Biochemist: The target is single-stranded DNA-binding protein from Lactobacillaceae: MQINHHVGRLVRDVNFTVRGENEIKIAYFKLAINDLKDGKATYIDYVAFNRTAELIRDYLTDVGQVVEVEFVMRNHNYTDKSTGQKIYAMQNQVTQFRIYKSNQSSKNPAVQTQIADSKNSEVTDNDLPPYPDFNSNAFEYVEG

The starting design is a 72-residue minibinder: SNWVVYTFNGADDDDADDAADDEDAAAYLSSPEGQAEYNAFFGTPSPDEEKYAGPFDEDFREILELIRRRRS

Predicted structure:
Amino acid sequence: MQINHHVGRLVRDVNFTVRGENEIKIAYFKLAINDLKDGKATYIDYVAFNRTAELIRDYLTDVGQVVEVEFVMRNHNYTDKSTGQKIYAMQNQVTQFRIYKSNQSSKNPAVQTQIADSKNSEVTDNDLPPYPDFNSNAFEYVEG
Amino acid sequence: SNWVVYTFNGADDDDADDAADDEDAAAYLSSPEGQAEYNAFFGTPSPDEEKYAGPFDEDFREILELIRRRRS
């Protein structure tokens, strides 16, 4: 069983691709993790697949935004074409992520929930999905 | 500041087809083409990445404190 949870900032735009006959979907992104005492970031690479990749594409849109990721470390084993050597590597496959929006949330072009601590009318075009099932590991906010 | 948290879960534990589709994606990343694409994106960091590596700002610290309390 793995328990993998990172919090960091998006350091470049997500790359989203569709490949092959099965139209597999892959999102690639990198976070800066600031956990070391010297203040230096650790840059960590993530992939997301299919539905998770689409969600990353749609909602992980601002370089510098804070992101929580839950992920599994998978084998990324391959043969290096130039040397013929087998490479035994790891990749971080995102299974769940969280983003944070301020109640003072601004005129950000992405449509945002415009709620302070309570619900306002939610008549929006389609920029954020409906909230997940409240029985899931879903919403959390704190008054400052 | 007050923060609203949005949780996104792309995988449903009840849907076995999601696992098979994810295996297809993982297999692509192990192919020569997928490896090249992976390495092209995750290669040398750009200079702009370092501007997000600095000390925490107040918003980031507030979010981290939220997460820390939730996990305590």

How does it sit?

Structural biologist: Its strand pairs with target F97 to K101. Helix 1 covers target F49, helix 2 target Y28 and F29, helix 3 target V11, and helix 4 target V7 and V66. Every structure here, and every gain, loss or tie, is a computational estimate rather than a measurement.

Biochemist: With that as the reference, are L29→R, F56→H and D57→Q bad news for binding?

Structural biologist: Yes, predicted binding suffers and the pose shifts. In helix 1, arginine gives up leucine's packing on target I26, Y28 and V47 and approaches the like-charged R74. In the loop, H56 still meets target N34, but Q57 loses the salt bridge to R9. Either loss could matter.

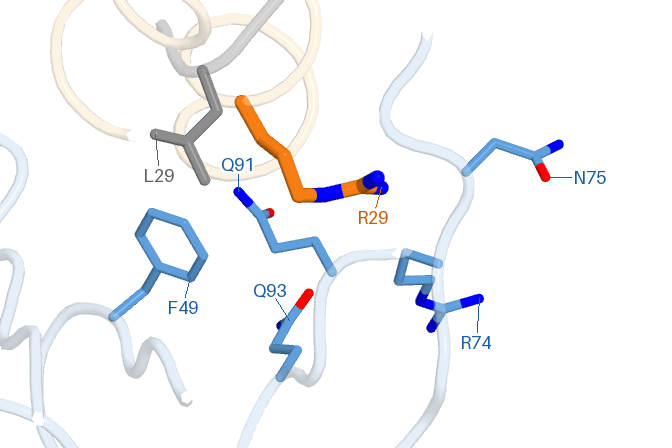
L29→R near target F49, R74 and Q91, with the old side chain gray, the new one orange and target residues blue. Only one of the repeated predictions is pictured each time, with dashes for its possible hydrogen bonds; the text goes by what most predictions agree on, which may be fewer bonds.

Biochemist: Tell me whether S30→Q affects binding.

Structural biologist: It doesn't appear to in the predictions. This helix 1 residue trades a hydrogen bond to the backbone of target N77 for one to N75.

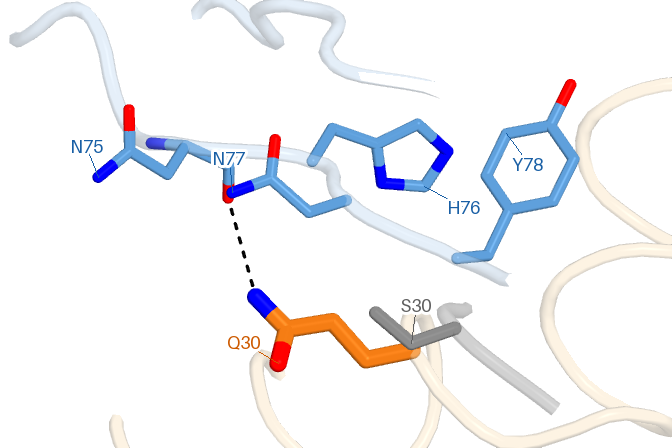
S30→Q beside target N75 to Y78.

Biochemist: Rate T44→D as positive, negative or null for affinity.

Structural biologist: Negative, the predictions say. Both loop residues only graze target R12, so local contacts don't explain it.

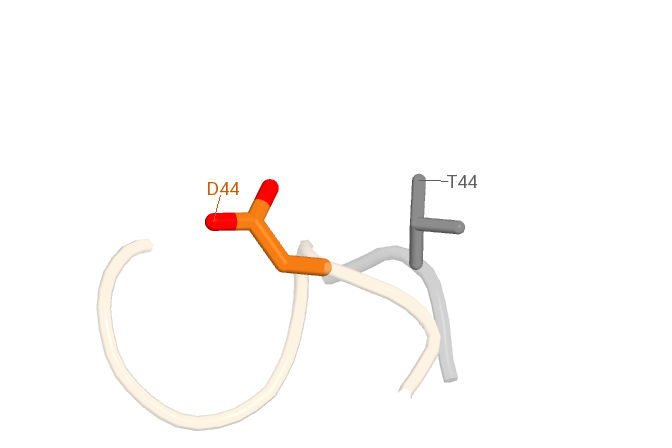
T44→D, with no target residue close enough to draw.

Biochemist: Do D24→Y, E37→D, P45→Q and I67→G hurt?

Structural biologist: Yes, predicted binding falls sharply, and the mutant cannot be placed reliably. Binder D24 and P45 have little contact to lose, whereas E37 engages target T17, R19 and Y28, and I67 rests on V7, E68 and Y100. Glycine might loosen helix 4, but no change is isolated.

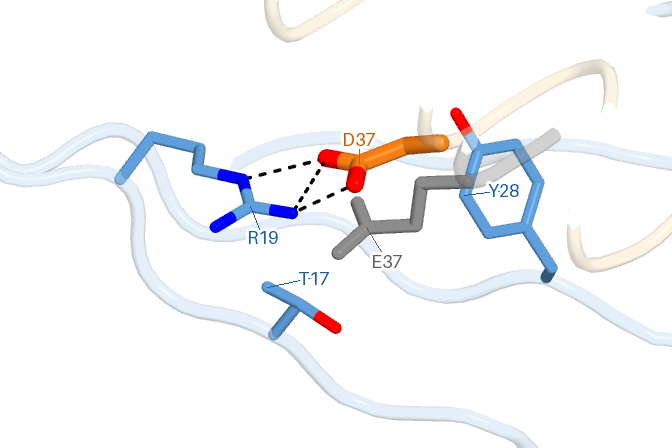
E37→D with target T17, R19 and Y28.

Biochemist: Do Y28→M, F41→L and F60→Y affect binding?

Structural biologist: They seem to: modelled binding weakens greatly. Binder M28 loses target I26, L41 loses packing on R12 and F29, and Y60 leaves R9 while hydrogen-bonding to V7's backbone. Removing rings from helices 1 and 2 may leave those surfaces poorly covered.

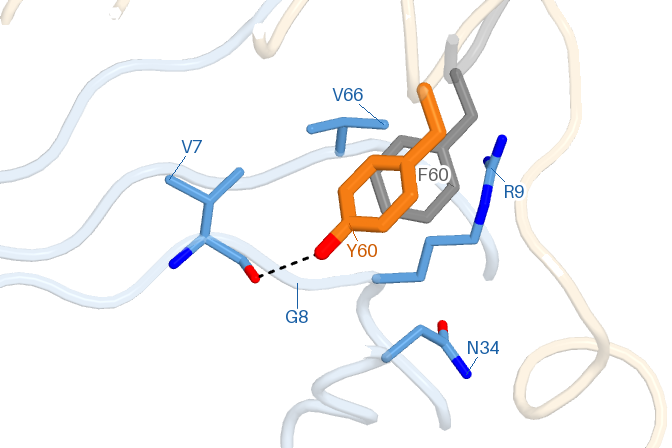
F60→Y among target V7, R9, N34 and V66.

Biochemist: How would you rate N2→F?

Structural biologist: Null for predicted affinity. This N-terminal residue keeps its backbone hydrogen bond to target N103, which needs no particular side chain.

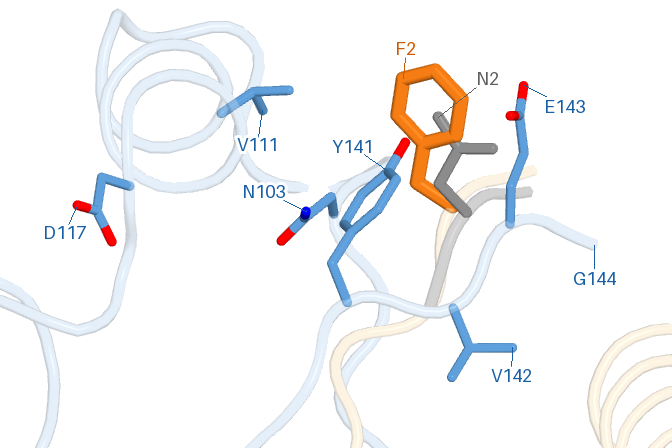
N2→F near target N103, V142 and E143.

Biochemist: Is E49→R bad news?

Structural biologist: No, it is computed to be neutral. Helix 3 loses a salt bridge to target R12 and packing on V11 and K30, but new contact with Y43 may compensate.

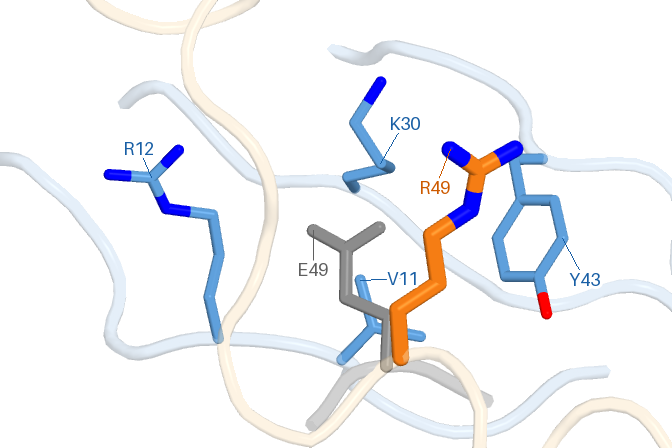
E49→R with target V11, R12, K30 and Y43.

Biochemist: Tell me whether F41→Y affects binding.

Structural biologist: It seems to: predicted binding improves, and this becomes the reference. The helix 2 ring stays against target R12, N15, Y28 and F29, and gains hydrogen bonds to the backbone of D13 and Y28. The added hydroxyl apparently suits the site's polar edge.

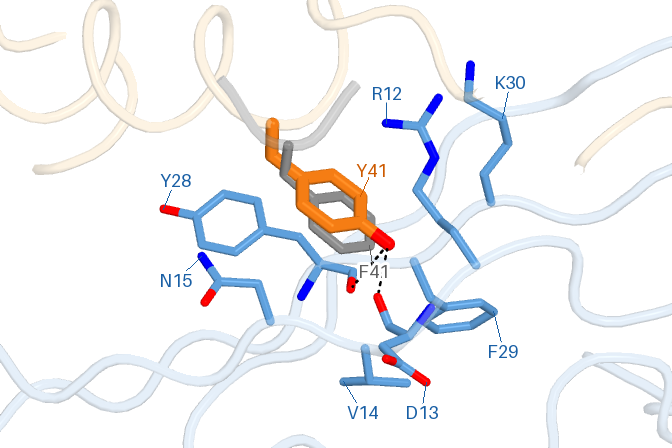
F41→Y among target R12, D13, N15, Y28 and F29.

Biochemist: Rate S46→T, F60→L, I67→V and R71→L together.

Structural biologist: Positive for predicted affinity, so all four enter the reference. Loop residue 46 still only brushes target R12. In helix 4, L60 sits more loosely by target V7 and V66, V67 loses Y100, and L71 packs on H5 without arginine's hydrogen bond. These thinner contacts don't explain the gain.

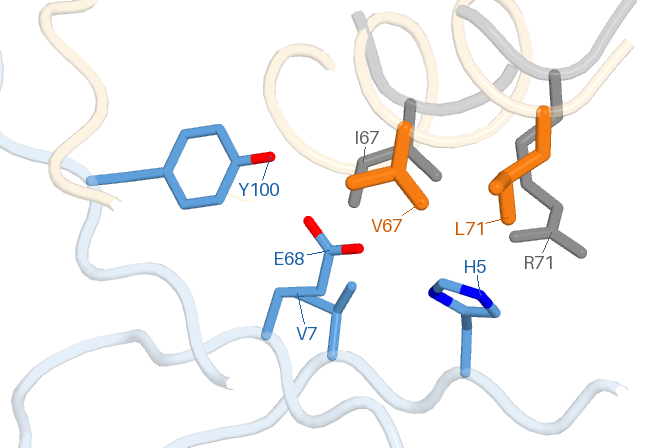
I67→V and R71→L beside target H5, V7, E68 and Y100.

Biochemist: Is E37→D alone bad news?

Structural biologist: Yes, predicted binding suffers. The shorter acid in helix 2 keeps its salt bridge to target R19 but no longer reaches T17 or Y28. Binder D22 also loses target F49 and N50, so the cost may not be purely local.

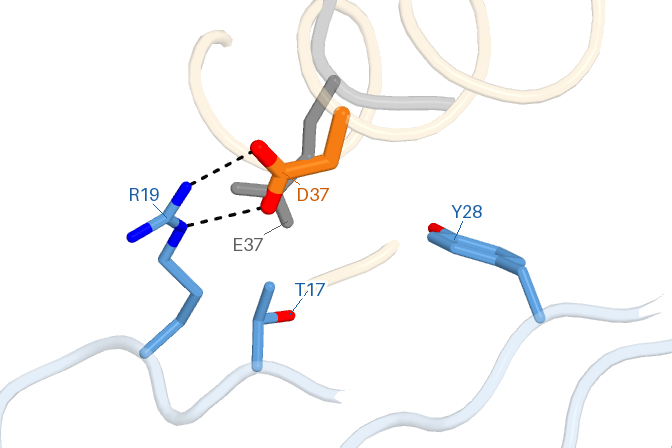
E37→D near target T17, R19 and Y28.

Biochemist: Do Y28→W, S30→A and L66→I make a difference?

Structural biologist: They don't appear to in the modelling. Tryptophan covers target R19, I24 and I26 as tyrosine does, and residue 30 is marginal either way. Helix 4's I66 adds packing on target Y100 and G144, with no net benefit.

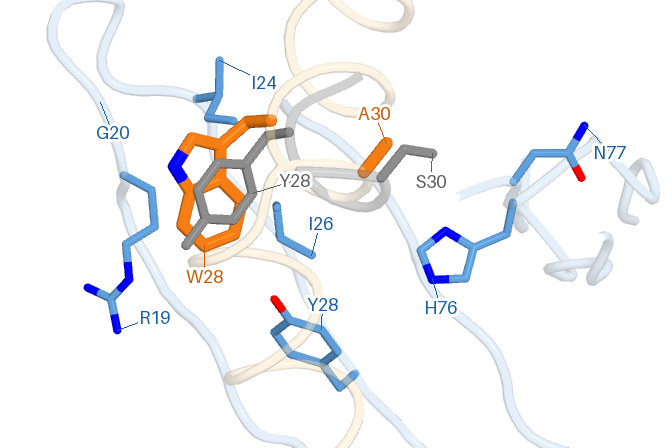
Y28→W and S30→A near target R19, I24, I26, H76 and N77.

Biochemist: Rate the reversal, Y41→F.

Structural biologist: Negative for expected affinity. The ring's packing survives, but the hydrogen bonds to target D13 and Y28 disappear, which supports a role for the hydroxyl.

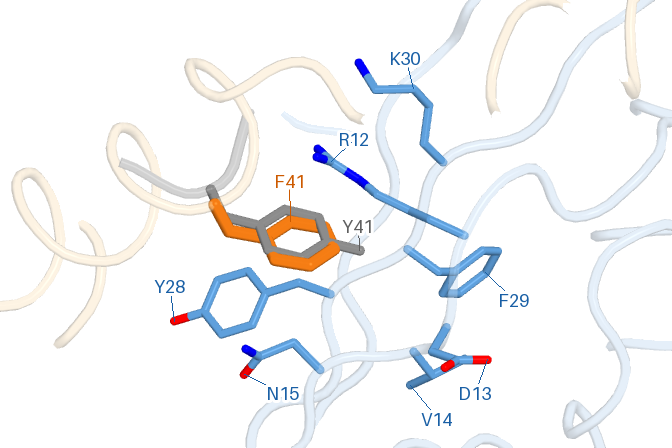
Y41→F among target R12, D13, Y28 and F29.

Biochemist: Are T7→R, I63→P and R70→N harmful?

Structural biologist: Yes, computed binding suffers. On the strand, R7 loses target Q96 and brings positive charge beside R98. Binder N70 gives up the salt bridge to target E68 and the hydrogen bond to Y100. Proline retains target V66 and Y100 but could distort helix 4. Any of them might contribute.

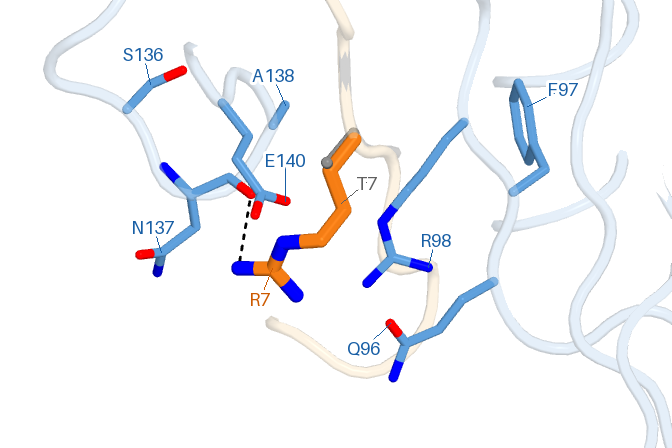
T7→R near target Q96, F97 and R98.

Biochemist: Tell me whether L29→M, E37→Q and L60→T affect binding.

Structural biologist: They seem to: predicted binding weakens greatly. Binder M29 loses target I26, Y28 and V47, while uncharged Q37 loses the R19 salt bridge and its hydrogen bonds. T60 gains a hydrogen bond to target R9, apparently too little to compensate.

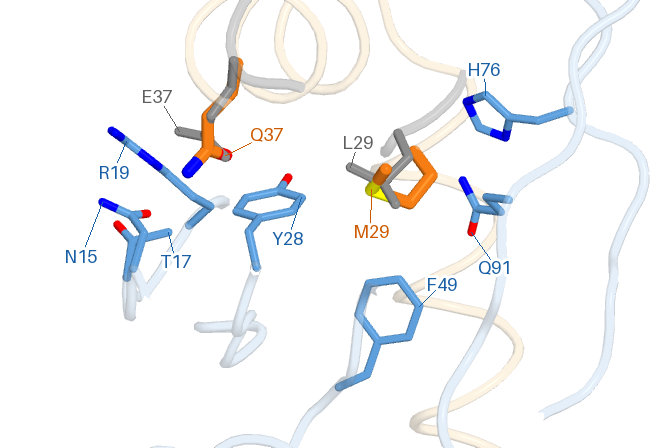
L29→M and E37→Q with target T17, R19, Y28, F49 and H76.

Biochemist: Your rating for V4→Q, V5→F, D22→G and Y41→L?

Structural biologist: Strongly negative for predicted affinity. The strand keeps its contacts with target R98, Y100 and K101. But G22 in helix 1 surrenders target F49, N50 and the hydrogen bond to Q93, while L41 loses F29, packing on R12 and the hydroxyl's bonds. Those two are the likelier causes.

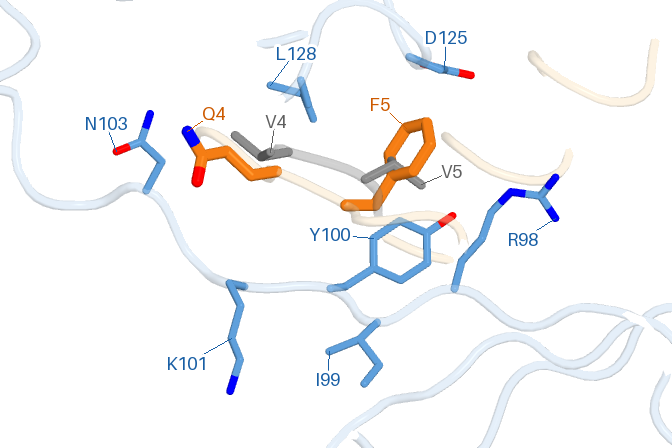
V4→Q and V5→F along target R98 to K101 and N103.

Biochemist: Are V4→T, A11→Y and E37→D bad news?

Structural biologist: No, predicted binding rises, and all three join the reference. On the strand, T4 adds a hydrogen bond to target N103. Loop residue 11, previously without a steady partner, now hydrogen-bonds to target Q93 and packs on T95. Binder D37 again keeps only R19. Since it is unfavorable alone, the other changes probably outweigh it, though their shares are unknown.

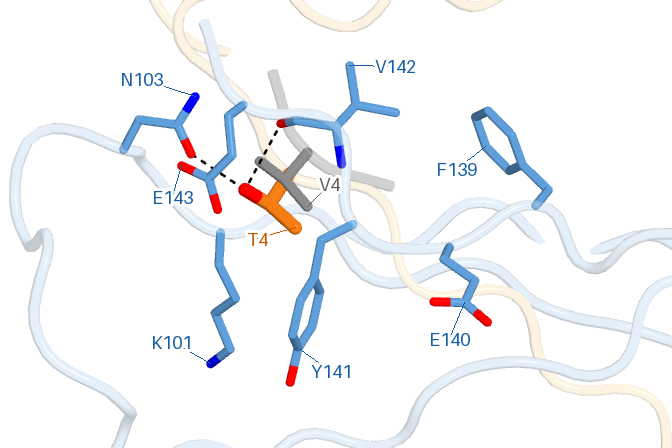
V4→T near target K101 and N103.

Biochemist: Does S30→A by itself affect binding?

Structural biologist: It doesn't appear to in the predictions. The hydrogen bond to target N77's backbone goes, and seems dispensable, as the glutamine mutant also suggests.

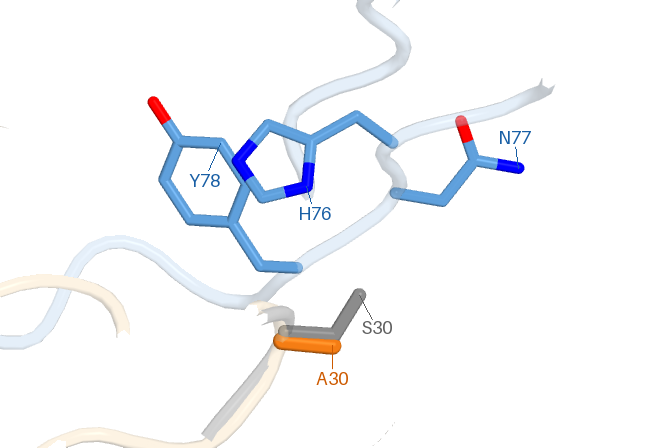
S30→A beside target H76, N77 and Y78.

Biochemist: Rate A25→G.

Structural biologist: Negative for predicted affinity. Alanine's methyl rests on target F49, which glycine scarcely reaches. Glycine may also make helix 1 less stable.

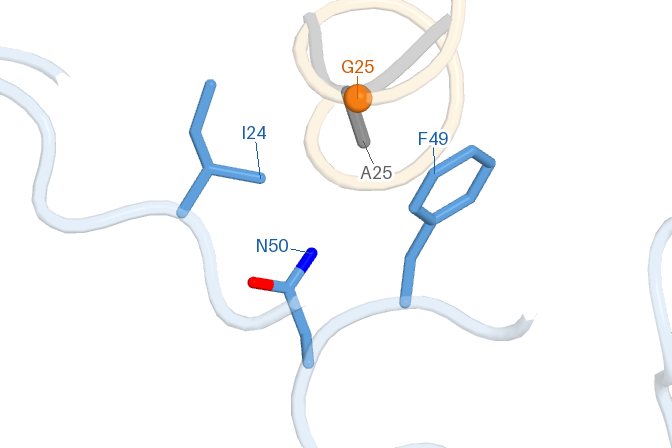
A25→G near target I24, F49 and N50.

Biochemist: Which design comes out best overall?

Structural biologist: The one carrying V4→T, A11→Y, E37→D, F41→Y, S46→T, F60→L, I67→V and R71→L. It is predicted to bind far better than the start, with a confidently modelled interface: SNWTVYTFNGYDDDDADDAADDEDAAAYLSSPEGQADYNAYFGTPTPDEEKYAGPFDEDLREILELVRRRLS

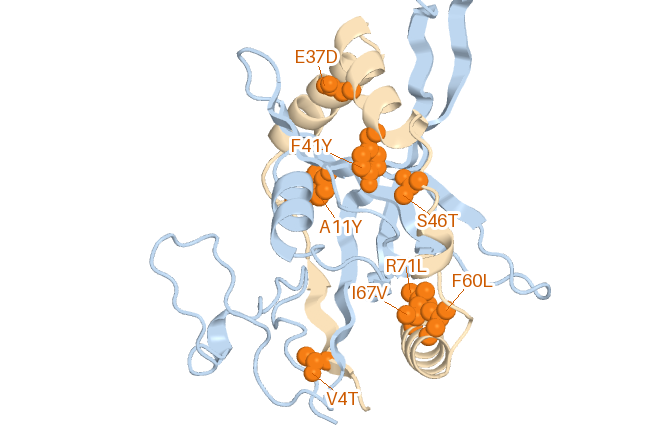
The final complex, with the target pale blue, the binder pale orange and the changed side chains as orange spheres.

Biochemist: So what does this target want from a binder?

Structural biologist: The predictions favor a strand paired along target F97 to K101, with binder F8 against target L55 and Y59, and nonpolar helical faces over F49, V7 and V66. The clearest preferences are tyrosine at binder 41, offering both ring and hydroxyl, and alanine over glycine at 25.

Combined changes point more tentatively to leucine at binder 29, an aromatic at 28, threonine at 4, tyrosine at 11 and modest aliphatic side chains at 60, 67 and 71. They also favor keeping binder D22 by target N50 and Q93, binder R70 by target E68, and an acid at 37 facing target R19, where glutamate beats aspartate in isolation. Binder positions 2, 30 and 49 tolerate the changes tried.

The predictions disfavor aspartate at binder 44, and mutants that put glycine or proline in contacting helices, remove the ring at 41, or place arginine beside target R74 or R98.